Substitutions in an antibody Fv against a bacterial HTH-domain transcription regulator

The target, a bacterial transcription regulator with an HTH domain, has the sequence: MQSLNINQTITAWSSIAKNVFVPHTEEEYEYLVNILDSLIDRVGEDETHPLASLMEVIGALIENYENKYIPELL

The starting Fv, numbered sequentially along its heavy (HC) and light (LC) chains, is: VH: EVQLVESGGGLVKPGGSLRLSCAASGFDFSRNTMSWVRQTPEKRLEWVATISAVGGRTYFPDSVQGRFTISRDNAKNSLYLQMNSLRAEDTAVYYCARGIPYIPRGPFQSWGQGTTVTVSS VL: DIVMTQTPLSLSVTPGQPASISCKSSQSLRRGSRKSHLNWYLQKPGQSPQLLIYLASYRASGVPDRFSGSGSGTDFTLKISRVEAEDVGVYYCLQTFRRPPTFGGGTKVEIK

Folding the sequences together gives this model.
Amino acid sequence: MQSLNINQTITAWSSIAKNVFVPHTEEEYEYLVNILDSLIDRVGEDETHPLASLMEVIGALIENYENKYIPELL
Amino acid sequence: EVQLVESGGGLVKPGGSLRLSCAASGFDFSRNTMSWVRQTPEKRLEWVATISAVGGRTYFPDSVQGRFTISRDNAKNSLYLQMNSLRAEDTAVYYCARGIPYIPRGPFQSWGQGTTVTVSS
Amino acid sequence: DIVMTQTPLSLSVTPGQPASISCKSSQSLRRGSRKSHLNWYLQKPGQSPQLLIYLASYRASGVPDRFSGSGSGTDFTLKISRVEAEDVGVYYCLQTFRRPPTFGGGTKVEIK
Repeated sequence: MQSLNINQTITAWSSIAKNVFVPHTEEEYEYLVNILDSLIDRVGEDETHPLASLMEVIGALIENYENKYIPELL
Repeated sequence: EVQLVESGGGLVKPGGSLRLSCAASGFDFSRNTMSWVRQTPEKRLEWVATISAVGGRTYFPDSVQGRFTISRDNAKNSLYLQMNSLRAEDTAVYYCARGIPYIPRGPFQSWGQGTTVTVSS
Repeated sequence: DIVMTQTPLSLSVTPGQPASISCKSSQSLRRGSRKSHLNWYLQKPGQSPQLLIYLASYRASGVPDRFSGSGSGTDFTLKISRVEAEDVGVYYCLQTFRRPPTFGGGTKVEIK
């Protein structure tokens, strides 16, 4: 069994973390919403787009915040 | 390319049960939130159920809560709707529908052709 | 539940002329900077509904550019710049903002 190798992720994390994070404030949440909106403009419905997986991650972070703090949303 | 094929509709008496199936192809089923939407004889569209991609969360309107169950088998690319205690107002064409995978609270993107359920004495 | 009201209930259009359909929600479909979660569908005779517009103004894949959506908050409009014979059917709006998602009552479009 090989050990988990996360060295590439560790090396890249400081660059990624500015735009991919768990939001704890309304300002942080709104920032992620703006990122998703910009990605939708580029990706639309194209599931094969290289950025589709990023949209999926950002979308999950947004939904988690909304489910916790804005329960009236769908 | 994307295909959703519903089956299992039919005529059933009030109080009866029916199980609908939806066979999915042409996309990564396991990454998609899936829903059932029905169209009444008056042509009104009504949301019936939603299940998360992993299957851990399910949602229903009050009109069917406690009577209907939604499930999925990601290995078989299949979605199911178990309908119990059927009433005349459940008469409709039932559509299987796919959400846009990475847009939260997005539309029902793709729909099947529907399967007809008639609840009548 | 959010009530979606469509007007007109039916529309008879000369081919090549514009058409406009209104959808109004009983509550705002917008929060902060988020896009309005209002979607438009066409159900052609004998077919299942097909997505035309999502998030108020994005055209779905394969939908001709004569279709456009606009509006935010509570007031939304679908426009067809030049109606063609293939555009006949019933148009529905759908809000996916608050549970339960709810449809408008439909607008039937016919050719004169």

All structures and binding outcomes here are computational predictions, not measurements.

The first candidate, LC R31F/S33N/T96D, is predicted to be a poorer binder than its parent, the starting design. In CDR-L1, F31 lies against target Y29 and I70 but cannot form the arginine's salt bridge to E26, and N33 loses the serine's hydrogen bonds to target E30 and N34. LC position 96 only grazes target L74 in either form. The lost polar contacts are the probable cost, and the parent is kept.

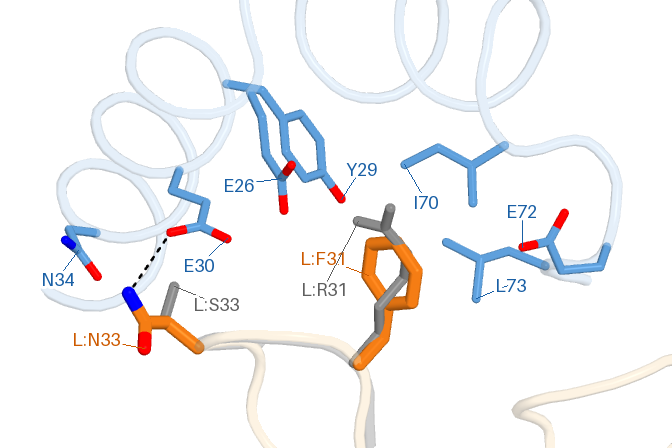
LC R31F/S33N near target E26, Y29, E30 and N34, with old side chains in gray, new ones in orange and target residues in blue. Only one of the repeated predictions is pictured each time, with dashes for its possible hydrogen bonds; some don't hold up in repeat predictions, and the text doesn't count them.

HC P104R/LC R99F makes the Fv bind worse in the prediction. In CDR-H3, R104 gains a salt bridge to target E66 but gives up the proline's packing on L36, and may leave the loop less rigid. LC F99 rests on target L74 as the arginine did, while LC F97 loses its backbone hydrogen bond to that residue. Neither substitution is retained.

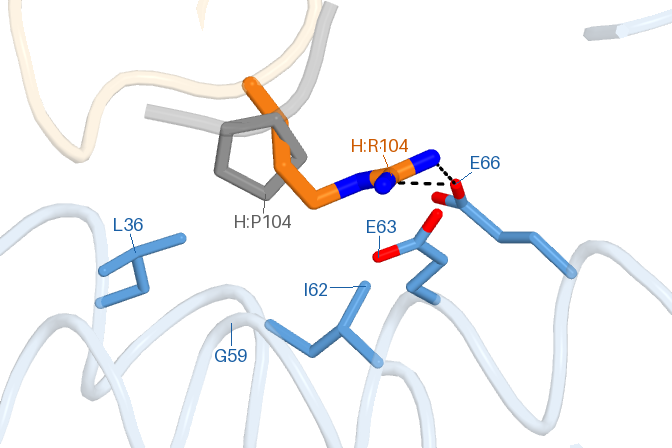
HC P104R with target L36, G59, E63 and E66.

Predicted binding with HC Y102W/LC K35R improves. HC W102 keeps the tyrosine's packing on target E47, A52, M55 and E56, adds L36 and E45, and hydrogen-bonds to the backbone of G44 instead of E45. The larger ring appears to fill this partly hydrophobic site better while still offering a hydrogen-bond donor. LC R35 turns simple contact with target D37 into a salt bridge and reaches V33. Either substitution could account for the gain, and the pair becomes the parent.

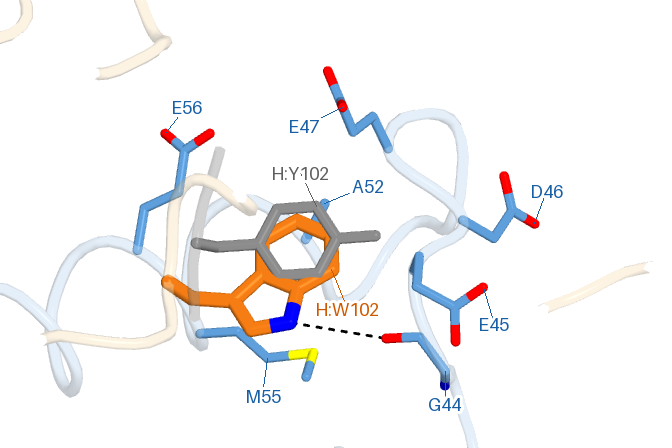
HC Y102W among target G44, E45, E47, A52, M55 and E56.

After LC Y54I/R98Y, the Fv is expected to bind more loosely. The framework residue LC Y54 packs on target I40 and E45 and hydrogen-bonds to E45, whereas isoleucine, shorter and without a hydroxyl, keeps only the E45 packing. In CDR-L3, Y98 adds contact with target L73 but loses the hydrogen bond to the E72 backbone. The parent stands.

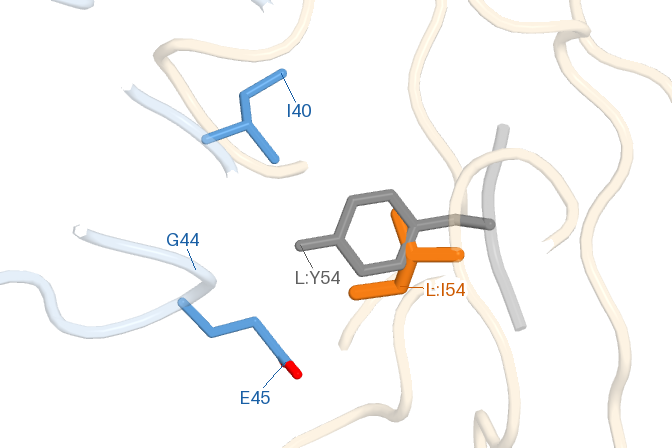
LC Y54I beside target I40, G44 and E45.

HC W102M/P104Y with LC R34K gives a likely poorer binder in the model. HC M102 still lies along target E45 to E47, A52 and M55, but loses L36, E56 and the G44 hydrogen bond. HC Y104 adds packing on target L36 and a hydrogen bond to E66, and the backbone of LC K34 bonds to target D37. These gains apparently fail to offset the losses, and the candidate is dropped.

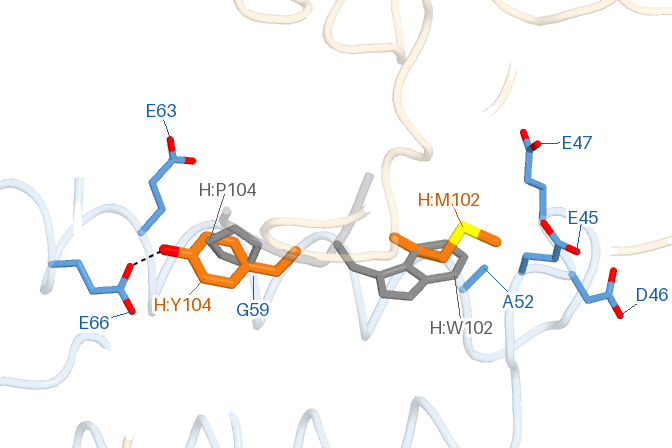
HC W102M/P104Y with target E45, E47, A52, G59, E63 and E66.

HC W102S/LC R31H makes predicted binding far worse. Serine retains only target M55 from the tryptophan's broad footprint, presumably leaving the site largely empty. LC H31, like the earlier phenylalanine, contacts target Y29 and I70 without a salt bridge to E26. The parent is unchanged.

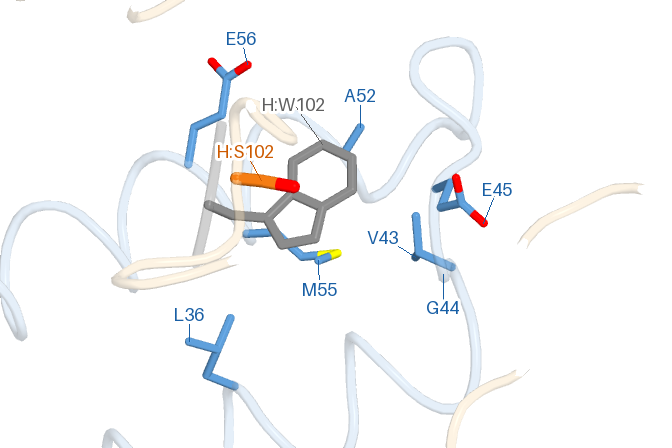
HC W102S with target L36, G44, E45, A52, M55 and E56.

Modelled binding with LC R98K/R99Y improves. K98 leaves target E72 to pack on L73, while Y99 stays on L74 and gains a backbone-to-backbone hydrogen bond with L73. CDR-L3 thus seems to sit better against the leucines at the target's C-terminus, although the two contributions cannot be separated. This candidate becomes the parent.

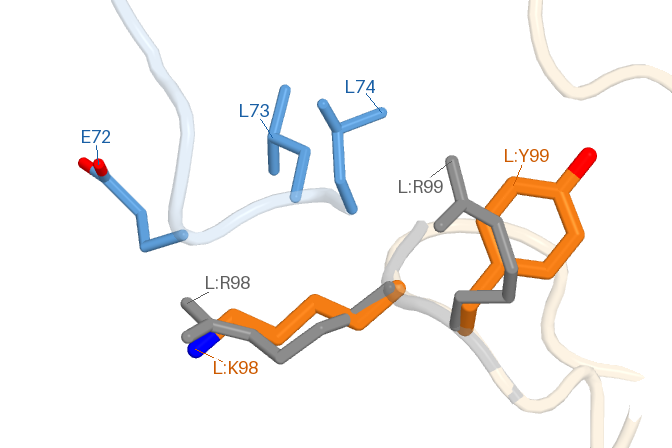
LC R98K/R99Y against target E72, L73 and L74.

After HC W102S/LC F97L, the Fv is predicted to bind more loosely. HC S102 again reaches only target M55, and the unaltered LC R31 loses its hold on target E26 and I70. Because LC L97 preserves the packing on target L73, the missing tryptophan is the more plausible cause. Both substitutions are discarded.

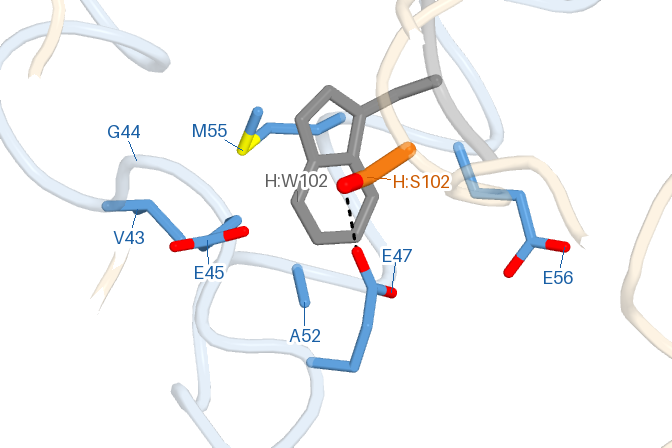
HC W102S with target V43, G44, E45, E47, A52 and M55.

LC Y54L/S61Y is computed to be a poorer binder than the parent. Both original residues hydrogen-bond to target E45, Y54 through its hydroxyl and S61 through backbone and side chain. Their replacements hardly reach that glutamate, and L54 also loses target I40. Leaving the carboxylate without these donors is probably unfavorable, and the parent remains.

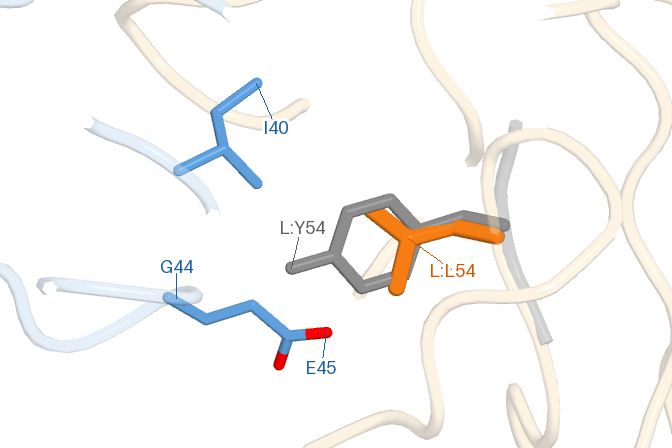
LC Y54L near target I40, G44 and E45.

LC Y54W/Y58E makes the Fv bind worse, according to the prediction. W54 covers target I40, G44 and E45 but forms no hydrogen bond to E45, suggesting that ring size is no substitute for the hydroxyl. In CDR-L2, E58 loses the tyrosine's hydrogen bonds to target D41 and the D37 backbone, and brings a negative charge close to D41. Neither is carried forward.

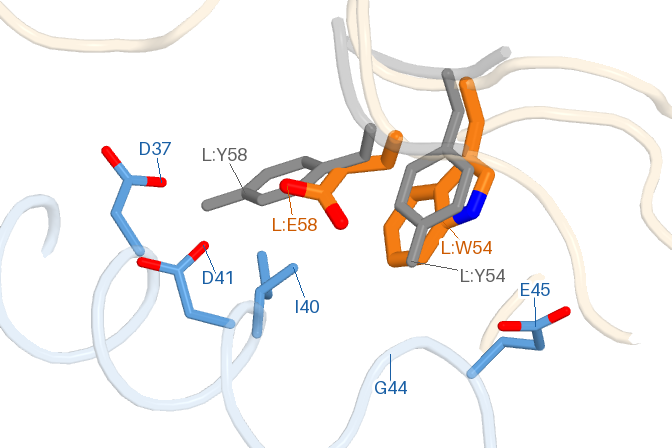
LC Y54W/Y58E with target D37, I40, D41, G44 and E45.

Predicted binding with LC F97M/K98W worsens. Both new side chains still pack on target L73, and W98 adds E72. However, LC Y99 loses its backbone hydrogen bond to target L73 and LC R35 its packing on target D37, so the bulky indole or the flexible methionine may disturb the seating of the loops. The parent is kept.

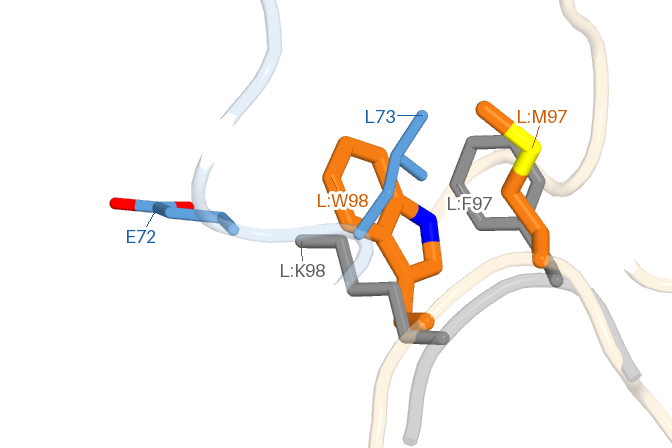
LC F97M/K98W beside target E72 and L73.

After HC S52T/V54I with LC Y58H, the Fv is expected to bind more tightly. In CDR-H2, the longer I54 reaches target A60, where valine had no stable contact, while T52 only brushes target E63. LC H58 keeps the packing on target I40 and D41 but gives up the tyrosine's hydrogen bonds, and both HC W102 and LC L55 now meet target I40. Added hydrophobic packing may outweigh the lost bonds, though no substitution can be credited alone. All three enter the parent.

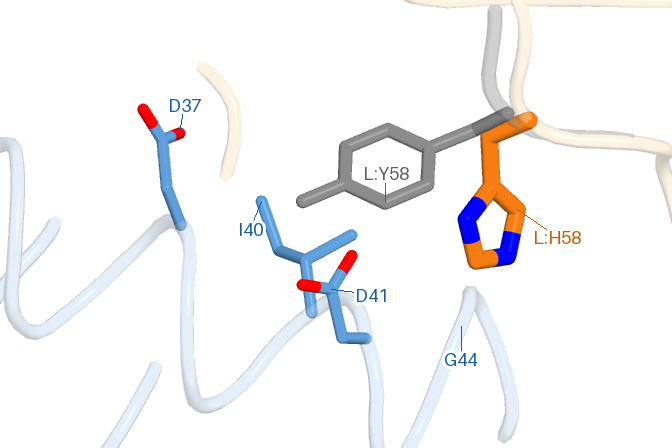
LC Y58H with target D37, I40, D41 and G44.

HC I54R/W102M yields a likely poorer binder in the model. R54 loses target A60 and finds no stable partner, so a positive charge is not automatically useful on this acidic target. M102 gives up target L36, I40, E56 and the G44 hydrogen bond, and LC Y54 loses its side-chain hydrogen bond and packing with target E45. The candidate is set aside.

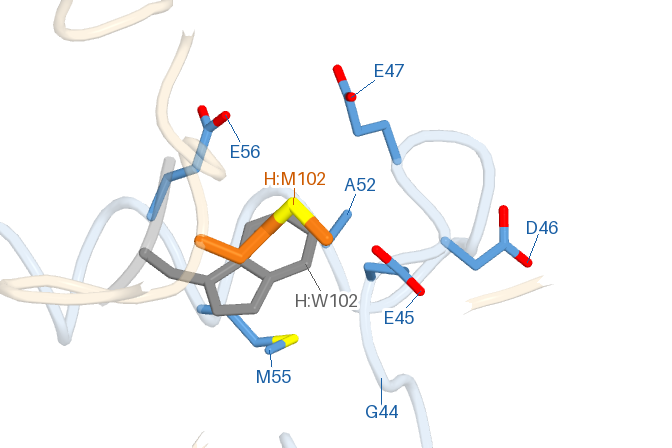
HC W102M among target G44, E45, E47, A52, M55 and E56.

HC Y59W/LC R35E makes the Fv a weaker predicted binder. HC position 59 makes only marginal contact with either side chain. The charge reversal is the clearer explanation, since LC R35 forms salt bridges with target D37 and D41, whereas E35 places a like charge beside both. The parent stands.

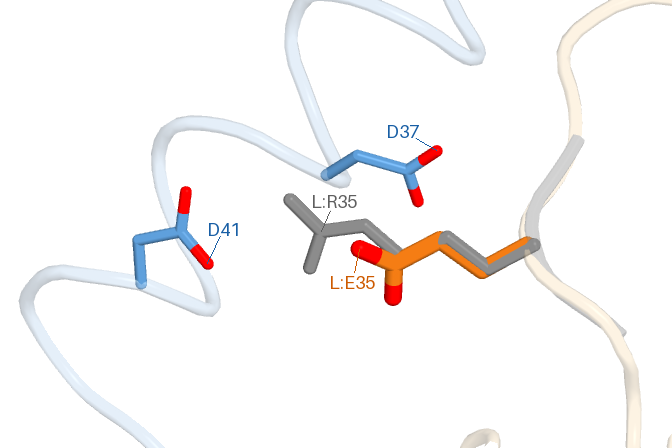
LC R35E facing target D37 and D41.

Computed binding with LC R31T/S33D/Y54V worsens sharply. T31 and D33 make no stable contact, removing the salt bridge to target E26, the packing on I70 and the hydrogen bonds to E30 and N34. The aspartate may also be repelled by target E30. V54 scarcely reaches target E45, so separate parts of the interface weaken together. None of these substitutions is kept.

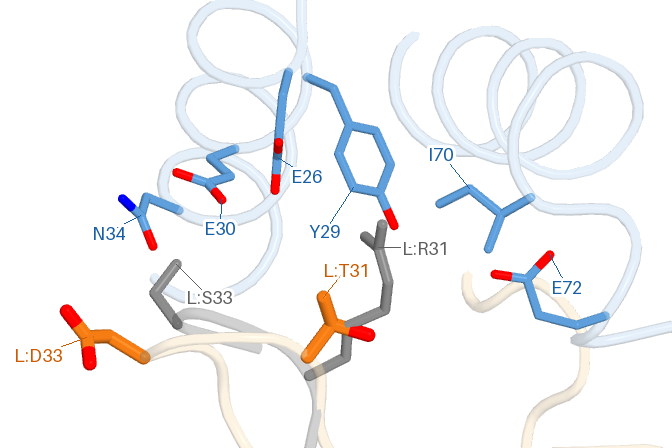
LC R31T/S33D near target E26, E30, N34 and I70.

After HC P101H/W102L, the Fv is predicted to bind much more loosely. H101 trades the proline's packing on target E47 and E56 for a hydrogen bond to E56. L102 keeps target E47, A52 and E56 but loses the rest of the tryptophan's site, including M55 and the G44 hydrogen bond. Hydrophobicity alone appears insufficient here, and removing the proline may also loosen CDR-H3. The parent is retained.

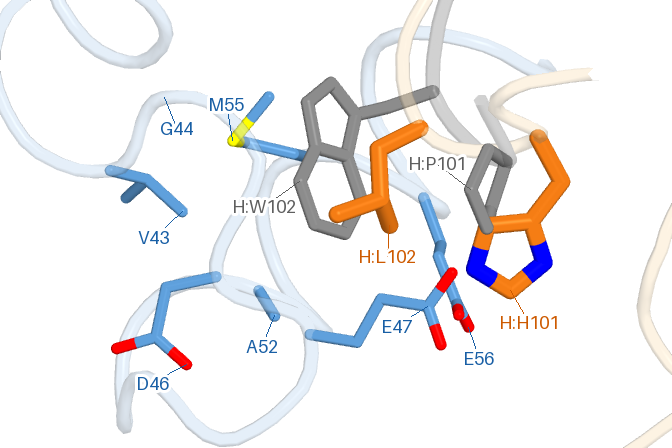
HC P101H/W102L with target G44, E47, A52, M55 and E56.

LC L55M/Y99R is expected to be a poorer binder than the parent. M55 loses the leucine's contact with target I40, as does HC W102, and HC I54 leaves target A60. LC R99 keeps both the backbone hydrogen bond to target L73 and the packing on L74, so its contacts do not explain the decline. The parent is again kept.

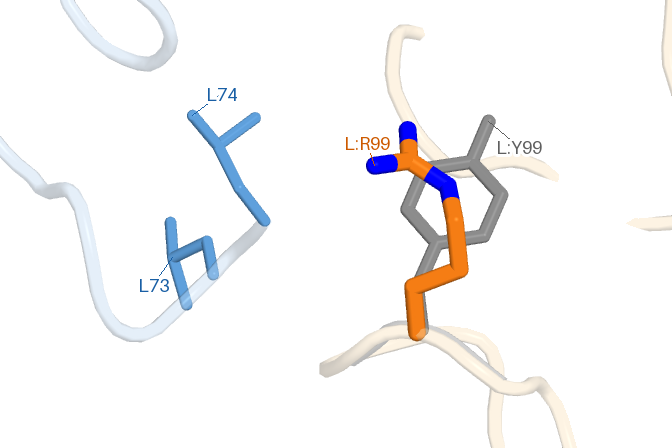
LC Y99R beside target L73 and L74.

The best design overall carries HC S52T/V54I/Y102W and LC K35R/Y58H/R98K/R99Y. It is predicted to bind far better than the starting Fv, with a confidently modelled interface.

Its sequence is: VH: EVQLVESGGGLVKPGGSLRLSCAASGFDFSRNTMSWVRQTPEKRLEWVATITAIGGRTYFPDSVQGRFTISRDNAKNSLYLQMNSLRAEDTAVYYCARGIPWIPRGPFQSWGQGTTVTVSS VL: DIVMTQTPLSLSVTPGQPASISCKSSQSLRRGSRRSHLNWYLQKPGQSPQLLIYLASHRASGVPDRFSGSGSGTDFTLKISRVEAEDVGVYYCLQTFKYPPTFGGGTKVEIK

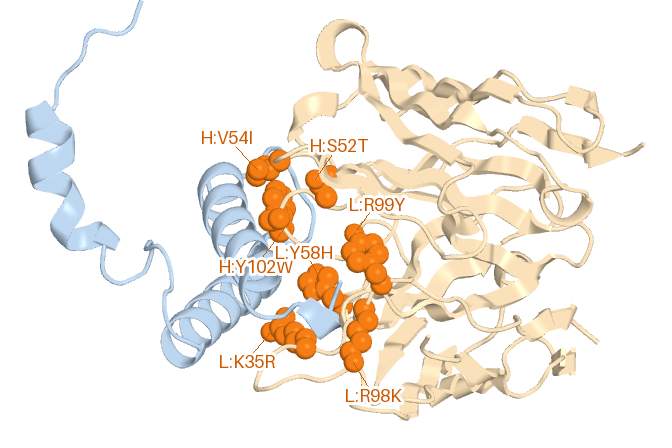
The final complex, with the target in pale blue, the binder in pale orange and side chains that differ from the start as orange spheres.

The predictions favor a large aromatic residue with a hydrogen-bond donor at HC 102, where tryptophan spans target L36, I40, A52 and M55 and bonds to the G44 backbone. Every candidate with methionine, leucine or serine there fares worse, although each also carries other substitutions. The favored designs keep the prolines at HC 101 and 104 and add hydrophobic packing from HC I54 on target A60, LC L55 and H58 on target I40, and LC F97, K98 and Y99 on target L73 and L74.

Around this packing, the target's acidic surface is best matched by well-placed arginines: LC R31 for E26, LC R35 for D37 and D41, LC R34 and HC R105 for E66, and HC R31 and R98 for E56 and E47. Hydrogen-bond donors are favored at LC S33, facing target E30 and N34, and at LC Y54 and S61, facing target E45. The predictions argue against acidic residues at LC 33, 35 and 58, against replacing LC Y54, and against adding bulk or charge at the expense of an established contact.